Shaping a nanobody against a YokE-like PH domain

Our target is a YokE-like PH domain-containing protein from Bacteroidota. The site lies along a helix rich in charged and polar side chains, beside a partly hydrophobic patch on the neighbouring strands. Nothing here has been assayed: every structure and every effect on binding is a model's prediction.

The target sequence, possibly one domain of the protein: MINDLKKFLNEKQDLRAVEKTLKKINSLLILNEEVKYIVVQKKPAINWSPDCIVLTNKRIIFCRPRNFGLAMDVHGYNWKDVADCHIKEGIMRATFTMRTVRNRSNMMDYLPKNQARKLYQFAQEREGEMREFRRQRELEDKRATAGGGTVVNNAQTPNESS

The starting binder, a 118-residue nanobody: QVQLVESGGGLVRPGGSLRLSCAASGSDFEFNSFGWYRQAPGKQRELVARIYVFDDPSYADSVKGRFTISRDNAKNAVYLQMNSLKPEDTAVYYCNANSYLGGYSEYWGQGTQVTVSS

This is the structural model for those sequences.
Amino acid sequence: MINDLKKFLNEKQDLRAVEKTLKKINSLLILNEEVKYIVVQKKPAINWSPDCIVLTNKRIIFCRPRNFGLAMDVHGYNWKDVADCHIKEGIMRATFTMRTVRNRSNMMDYLPKNQARKLYQFAQEREGEMREFRRQRELEDKRATAGGGTVVNNAQTPNESS
Amino acid sequence: QVQLVESGGGLVRPGGSLRLSCAASGSDFEFNSFGWYRQAPGKQRELVARIYVFDDPSYADSVKGRFTISRDNAKNAVYLQMNSLKPEDTAVYYCNANSYLGGYSEYWGQGTQVTVSS
């Protein structure tokens, strides 16, 4: 746990909020799921239990503490289901918005600008990978349906992770 | 804009090791993802390894367990440690950077030759 937090020290993140969030979501992670980053909301007033966005290799997870931090609402979205995301930067803080392929959405405001930029970059990287995966699968289905007479040696690259 | 300069290529015997470096200049290094690609004569350029914005790596199956990608945000550098090299690893290796901030941007270095031969 402490070693997992060291990479956040250079981001000026709220270490107490990161630790509390990791403790609460750790049992909710599925097989081979790994936390990559945590974005901590920072409102102008003192906030003992700030909202967070947790990024994993499998999901984006919106975490909202309740009951003075004794409970937490957790809404996770598999990267495969993310259709679109958007960042709106203000002077000091940013708002992140995402929409799923089933037209559900979530957002979080008051994100520190540098953390929000990394969040957006990561989300776009996952979105781009999923769009390409879907495109290649559609091409394979069309070739199989048409009776596939053309040999394409590298139409599917097993070396890419997905 | 981002400029990428590769170094560390050379001639090495099978089973040997090399470490490639990619010096990145320009703004926003910590907000980019980086990759190493390679192109052997007569072949298409292929992805070897990529490191995403949170230092999470991805590897081609042909290099898993032998190659390690890393980055150092303080030095604005990306590395590819290549161990247990094989003749089929012979290629020109290219550093690549991708950014989505302000729209999609893609940057390439000029490449460095790696030759694995007895």

Numbering runs sequentially along each chain, with no antibody scheme. Each step mutates the incumbent, the best binder so far, and is judged against it.

We begin with F31->E in CDR1, where the ring rests against target N114, R117 and K118. With this mutation, the binder is predicted to bind less tightly, and the incumbent stays. No reliable pose emerges. Glutamate might seem to suit basic neighbours, but covering their long hydrocarbon stems probably matters more.

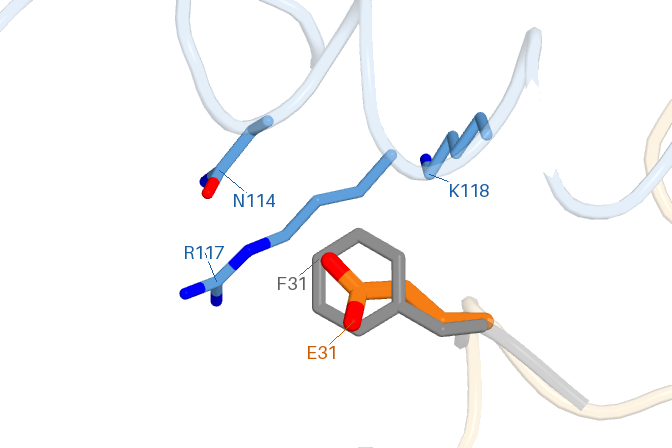
F31->E beside target N114, R117 and K118, with the old side chain gray, the new one orange and target residues blue. Each close-up shows one of several predicted models, with close polar atoms joined by dashes; the description keeps to bonds found in a majority of the models.

Next come F31->H, F54->Y and S99->I. F31 lies as before, F54 in CDR2 nestles among target K36, Y37, L55, K118 and F122, and S99 in CDR3 grazes target Q121. The predicted binding outlook is strongly negative. The variant has no trustworthy placement. Making both rings more polar may be costly, though the effects cannot be separated.

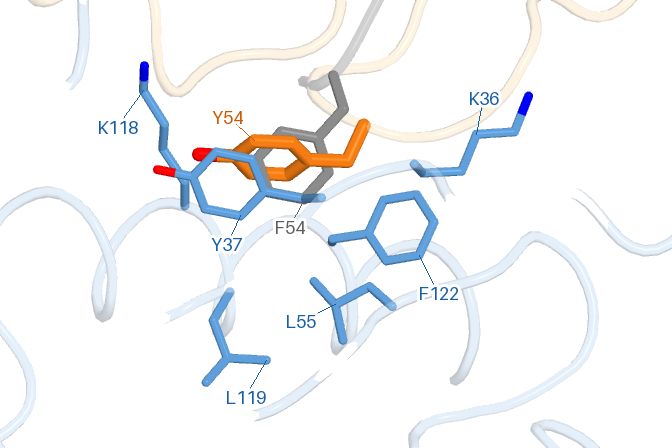
F54->Y with target K36, Y37, L55, K118 and F122.

Now take Y52->F, D56->E and Y100->F. In CDR2, Y52 lies along target E125, R126 and E129, hydrogen-bonding to the last, and D56 touches target K36. In CDR3, Y100 covers target Q121, Q124 and E125, its backbone bonded to Q121. If these are engineered in, the target is expected to find the binder a looser partner. The pose becomes uncertain, and no single cause stands out.

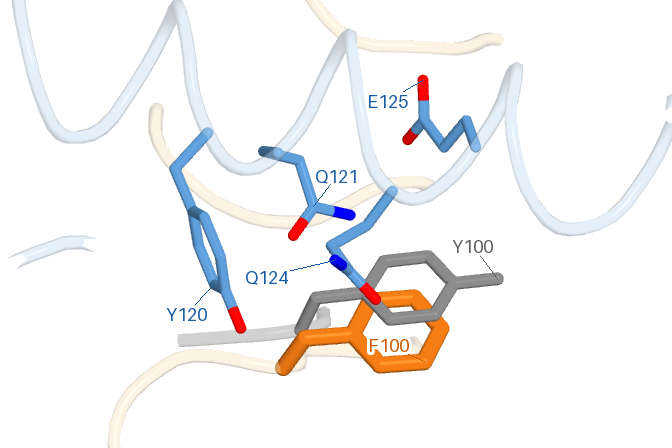
Y100->F with target Y120, Q121, Q124 and E125.

The next step pairs D56->F, at the contact with target K36, with Y100->F over the helix. With these, the modelled binder appears to bind far less tightly. It cannot be placed with confidence. Both mutations strip polar groups from beside polar target residues, which may be the trouble.

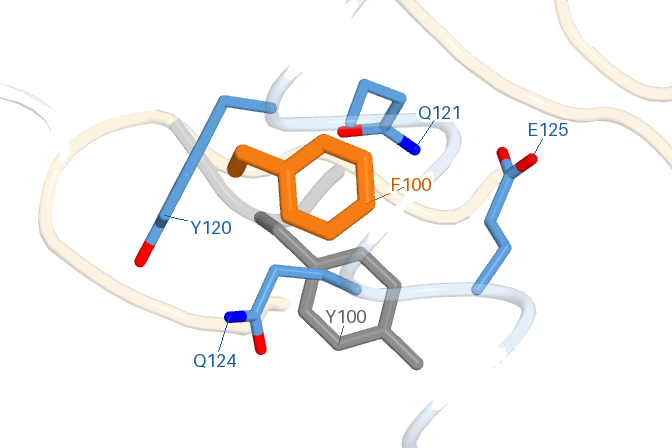
Y100->F over target Q121, Q124 and E125.

F54->D and Y100->W alter the rings by target F122 and Q124, respectively. Here the computed outlook for binding is likely negative. No dependable complex forms. A carboxylate would be poorly solvated among target Y37, L55 and F122, though the bulkier tryptophan could also contribute.

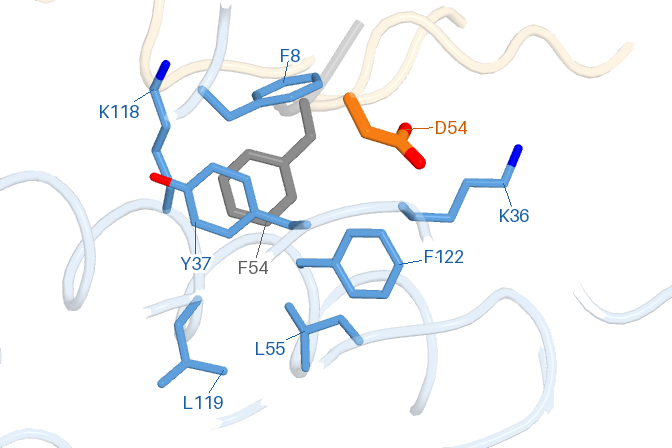
F54->D among target Y37, L55, K118 and F122.

Y52->G removes the side chain bonded to target E129, while L101->S replaces a CDR3 leucine leaning on target R117. The target is predicted to find this a tighter partner, and it becomes the incumbent. The pose shifts: G52 makes no lasting contact, S101 hydrogen-bonds to R117, and binder D28 gains a salt bridge to that same arginine. Shedding bulk may let the loops settle differently, but the credit belongs to the pair.

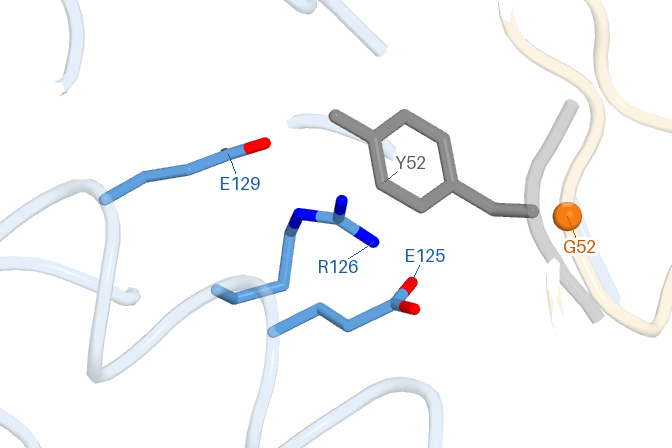
Y52->G near target E125, R126 and E129.

From there we try E30->D, N98->S and Y100->T. E30 in CDR1 touches target K118, while N98 and Y100 make backbone hydrogen bonds to target Q121. With all three, predicted binding is much weaker. No clear pose survives. Backbone bonds need no particular side chain, but these smaller residues may support the loops less well.

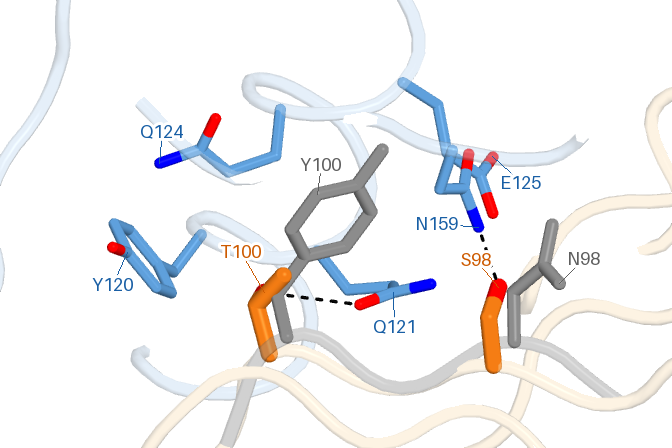
Y100->T and N98->S near target Q121, Q124 and E125.

Consider D28->W, E30->T and D56->E, at the acids meeting target R117, K118 and K36, respectively. The modelled outlook is sharply negative. The binder's position is unresolved. Removing negative charge from CDR1, which faces a basic stretch of helix, is a plausible cause.

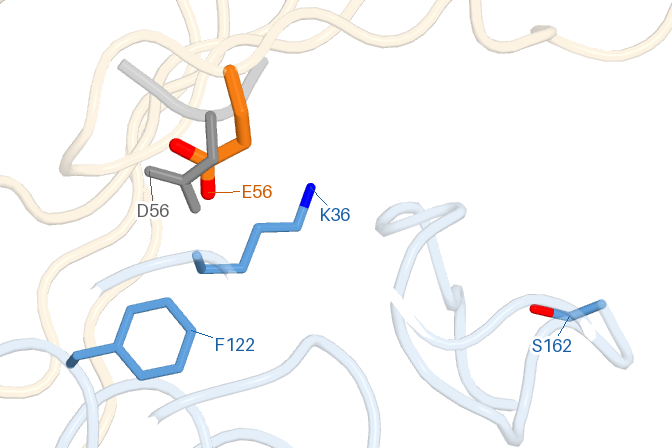
D56->E with target K36 and F122.

Then come D28->N, F54->H and P57->T. D28 pairs with target R117, F54 sits against target Y37, L55, K118 and F122, and P57 has no persistent contact. The target is expected to find this a far looser partner. No convincing pose appears. A neutralized acid, a more polar ring and a more flexible loop could each be responsible.

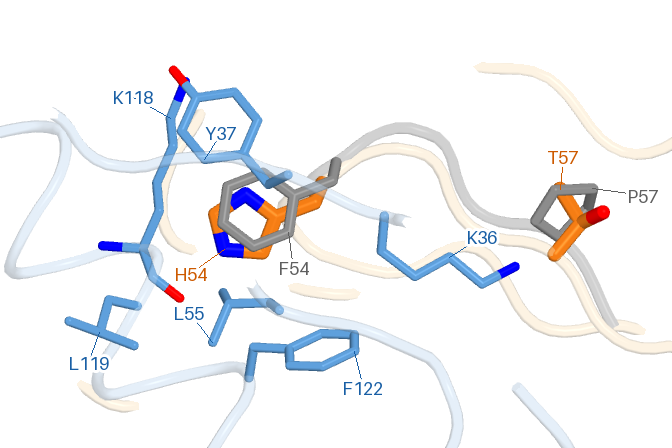
F54->H with target Y37, L55, K118 and F122.

D28->W, E30->W and Y100->H change the residues facing target R117, K118 and Q121. With them, the binder is computed to bind much less tightly. Its placement is doubtful. Tryptophans can stack against basic side chains, but here they may crowd the helix while giving up charge attraction.

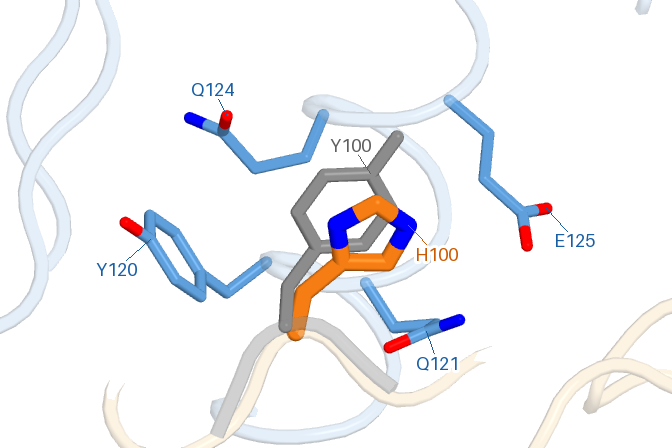
Y100->H with target Q121, Q124 and E125.

F31->N, on its own, revisits the ring against target N114, R117 and K118. The predicted outlook is strongly negative. Again no pose can be trusted. Since an acid and a neutral amide both lose here, the missing hydrophobic surface is the likelier explanation than charge.

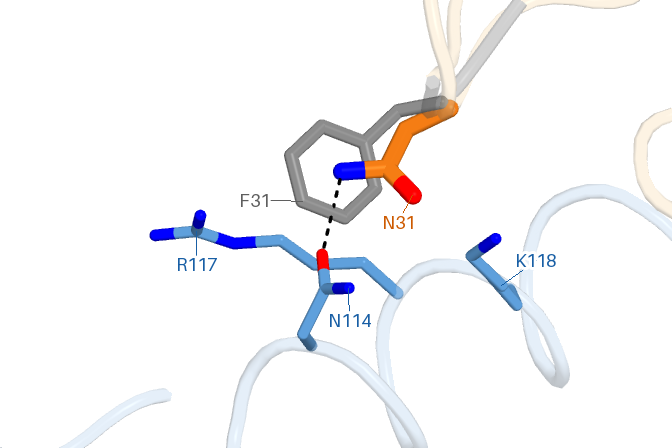
F31->N beside target N114, R117 and K118.

F31->Y adds a hydroxyl to that ring, and S33->K replaces a CDR1 serine hydrogen-bonded to target Q121 and E125. If both go in, the target is predicted to find the binder a much looser partner. The complex is poorly defined. Lysine could pair with E125 in principle, but may be too long for the space.

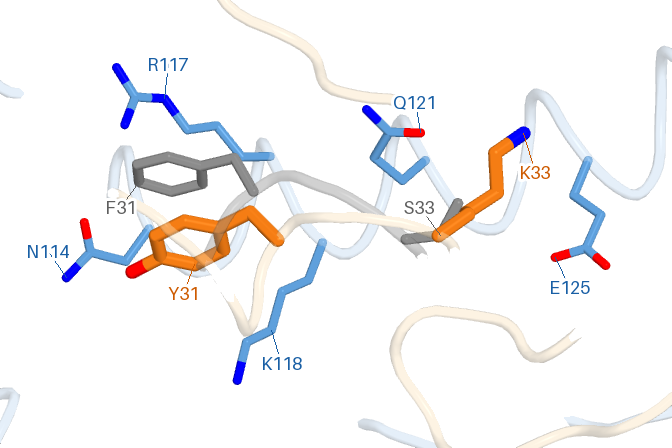
F31->Y and S33->K along target N114, R117, K118, Q121 and E125.

Now we apply N32->T, S33->H and V53->D. N32 brushes target Q121, S33 bonds to it and to E125, and V53 in CDR2 rests on target K118 and Q121. With these, modelled binding weakens greatly. No firm pose results. Crowding at 33 or a buried charge at 53 could explain it.

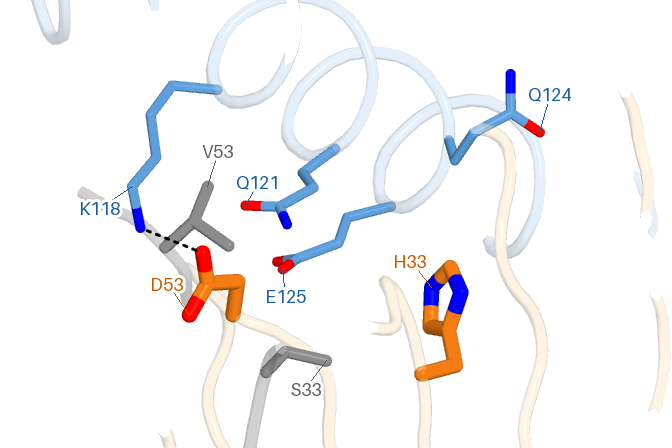
V53->D and S33->H near target K118, Q121 and E125.

V53->Q and F54->V change adjacent hydrophobic residues, one over target Q121 and one reaching target Y37, L55 and F122. The computed outlook is heavily negative. The variant finds no settled position. Valine probably underfills the ring's place, and glutamine may fit poorly next door.

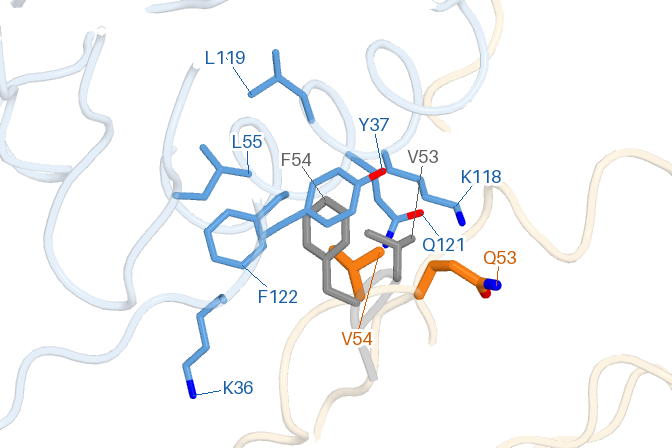
F54->V and V53->Q with target Y37, L55, K118, Q121 and F122.

D56->E now comes alone, lengthening the acid that touches target K36. The target is expected to find this a tighter partner, so we have a new incumbent. In a shifted pose, E56 lies against target F122 and forms a salt bridge with target R126, while binder Y100 trades target E125 for Y120. The extra reach apparently outweighs sitting near the like-charged E125. This also suggests that the CDR1 mutations caused the loss when D56->E accompanied D28->W and E30->T.

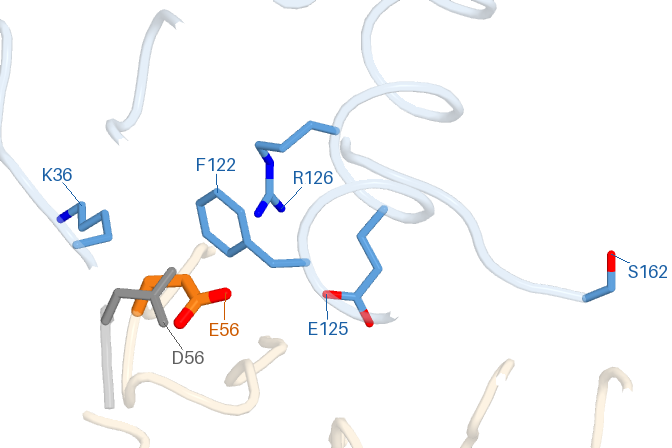
D56->E with target K36, F122, E125 and R126.

Next are F31->Y, S58->L and E106->Y. F31 still covers target N114, R117 and K118, while the other two have no stable contact. With these, the binder is predicted to bind less tightly, and the incumbent stands. The pose moves: L58 reaches target E129 and binder R50 pairs with target E125, but Y31 loses R117, binder E30 leaves K118, and binder F54 leaves target L55. Those losses may outweigh the gains.

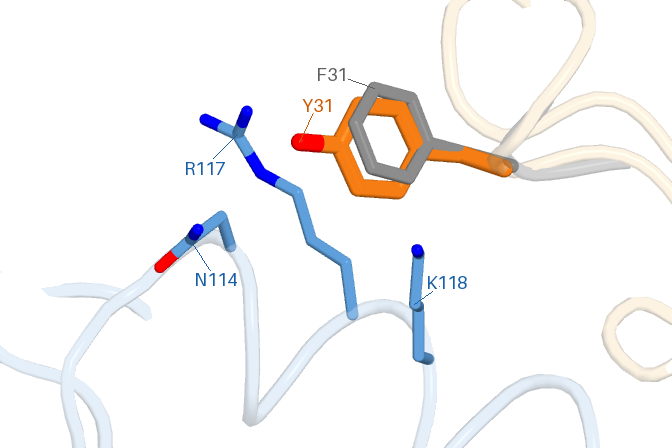
F31->Y beside target N114, R117 and K118.

V53->Q returns, at the valine on target K118 and Q121, with E106->Q, which has no regular target partner. The modelled outlook is strongly negative. No credible pose remains. Suspicion falls on position 53, where only valine has kept a defined complex, though no mutation there is isolated.

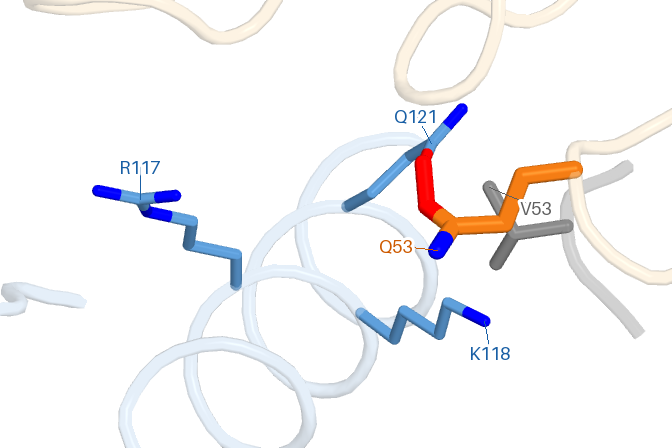
V53->Q with target R117, K118 and Q121.

We turn to S58->T, N98->Y and S99->T. S58 has no consistent contact, N98 hydrogen-bonds to target Q121, and S99 skims it. The target is predicted to find this a tighter partner, and the mutations are kept. Y98 retains the backbone bond to Q121 and both lies against and hydrogen-bonds to target E125. T99 bonds to Q121, and T58 just reaches target E129. Binder F54 exchanges target L55 for F8, while binder D55 touches F8 and forms a salt bridge with target K7. Fuller coverage of the helix probably helps, but the three share the credit.

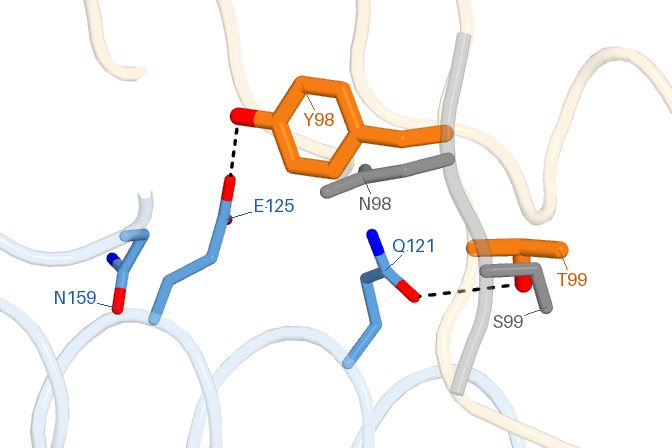
N98->Y and S99->T with target Q121 and E125.

That is the best design overall, carrying Y52->G, D56->E, S58->T, N98->Y, S99->T and L101->S. It is predicted to bind far better than the start, with a confidently modelled interface.

Its sequence: QVQLVESGGGLVRPGGSLRLSCAASGSDFEFNSFGWYRQAPGKQRELVARIGVFDEPTYADSVKGRFTISRDNAKNAVYLQMNSLKPEDTAVYYCNAYTYSGGYSEYWGQGTQVTVSS

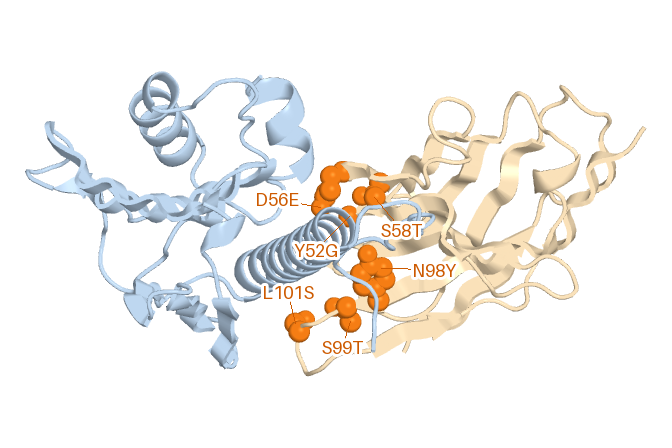
The final complex, target pale blue and binder pale orange, with side chains that differ from the start as orange spheres.

So what does this target want? The predictions favor hydrophobic anchors: phenylalanine at binder position 31 against target N114, R117 and K118, phenylalanine at 54 against target F8, Y37, K118 and F122, and a compact valine at 53. The evidence is most direct at 31. Around them, they favor acids that reach the target's bases, with binder D28 meeting R117, D55 meeting K7 and E56 meeting R126. Target Q121 is the hydrogen-bonding hub, served by binder S33, T99 and the backbones of Y98 and Y100, whose rings cover the helix. Small residues at 52 and 101 are favored as a pair.

The predictions argue against replacing the anchors with polar residues and, less directly, against enlarging S33, removing CDR1's acids or swapping out Y100, since those mutations always come in company.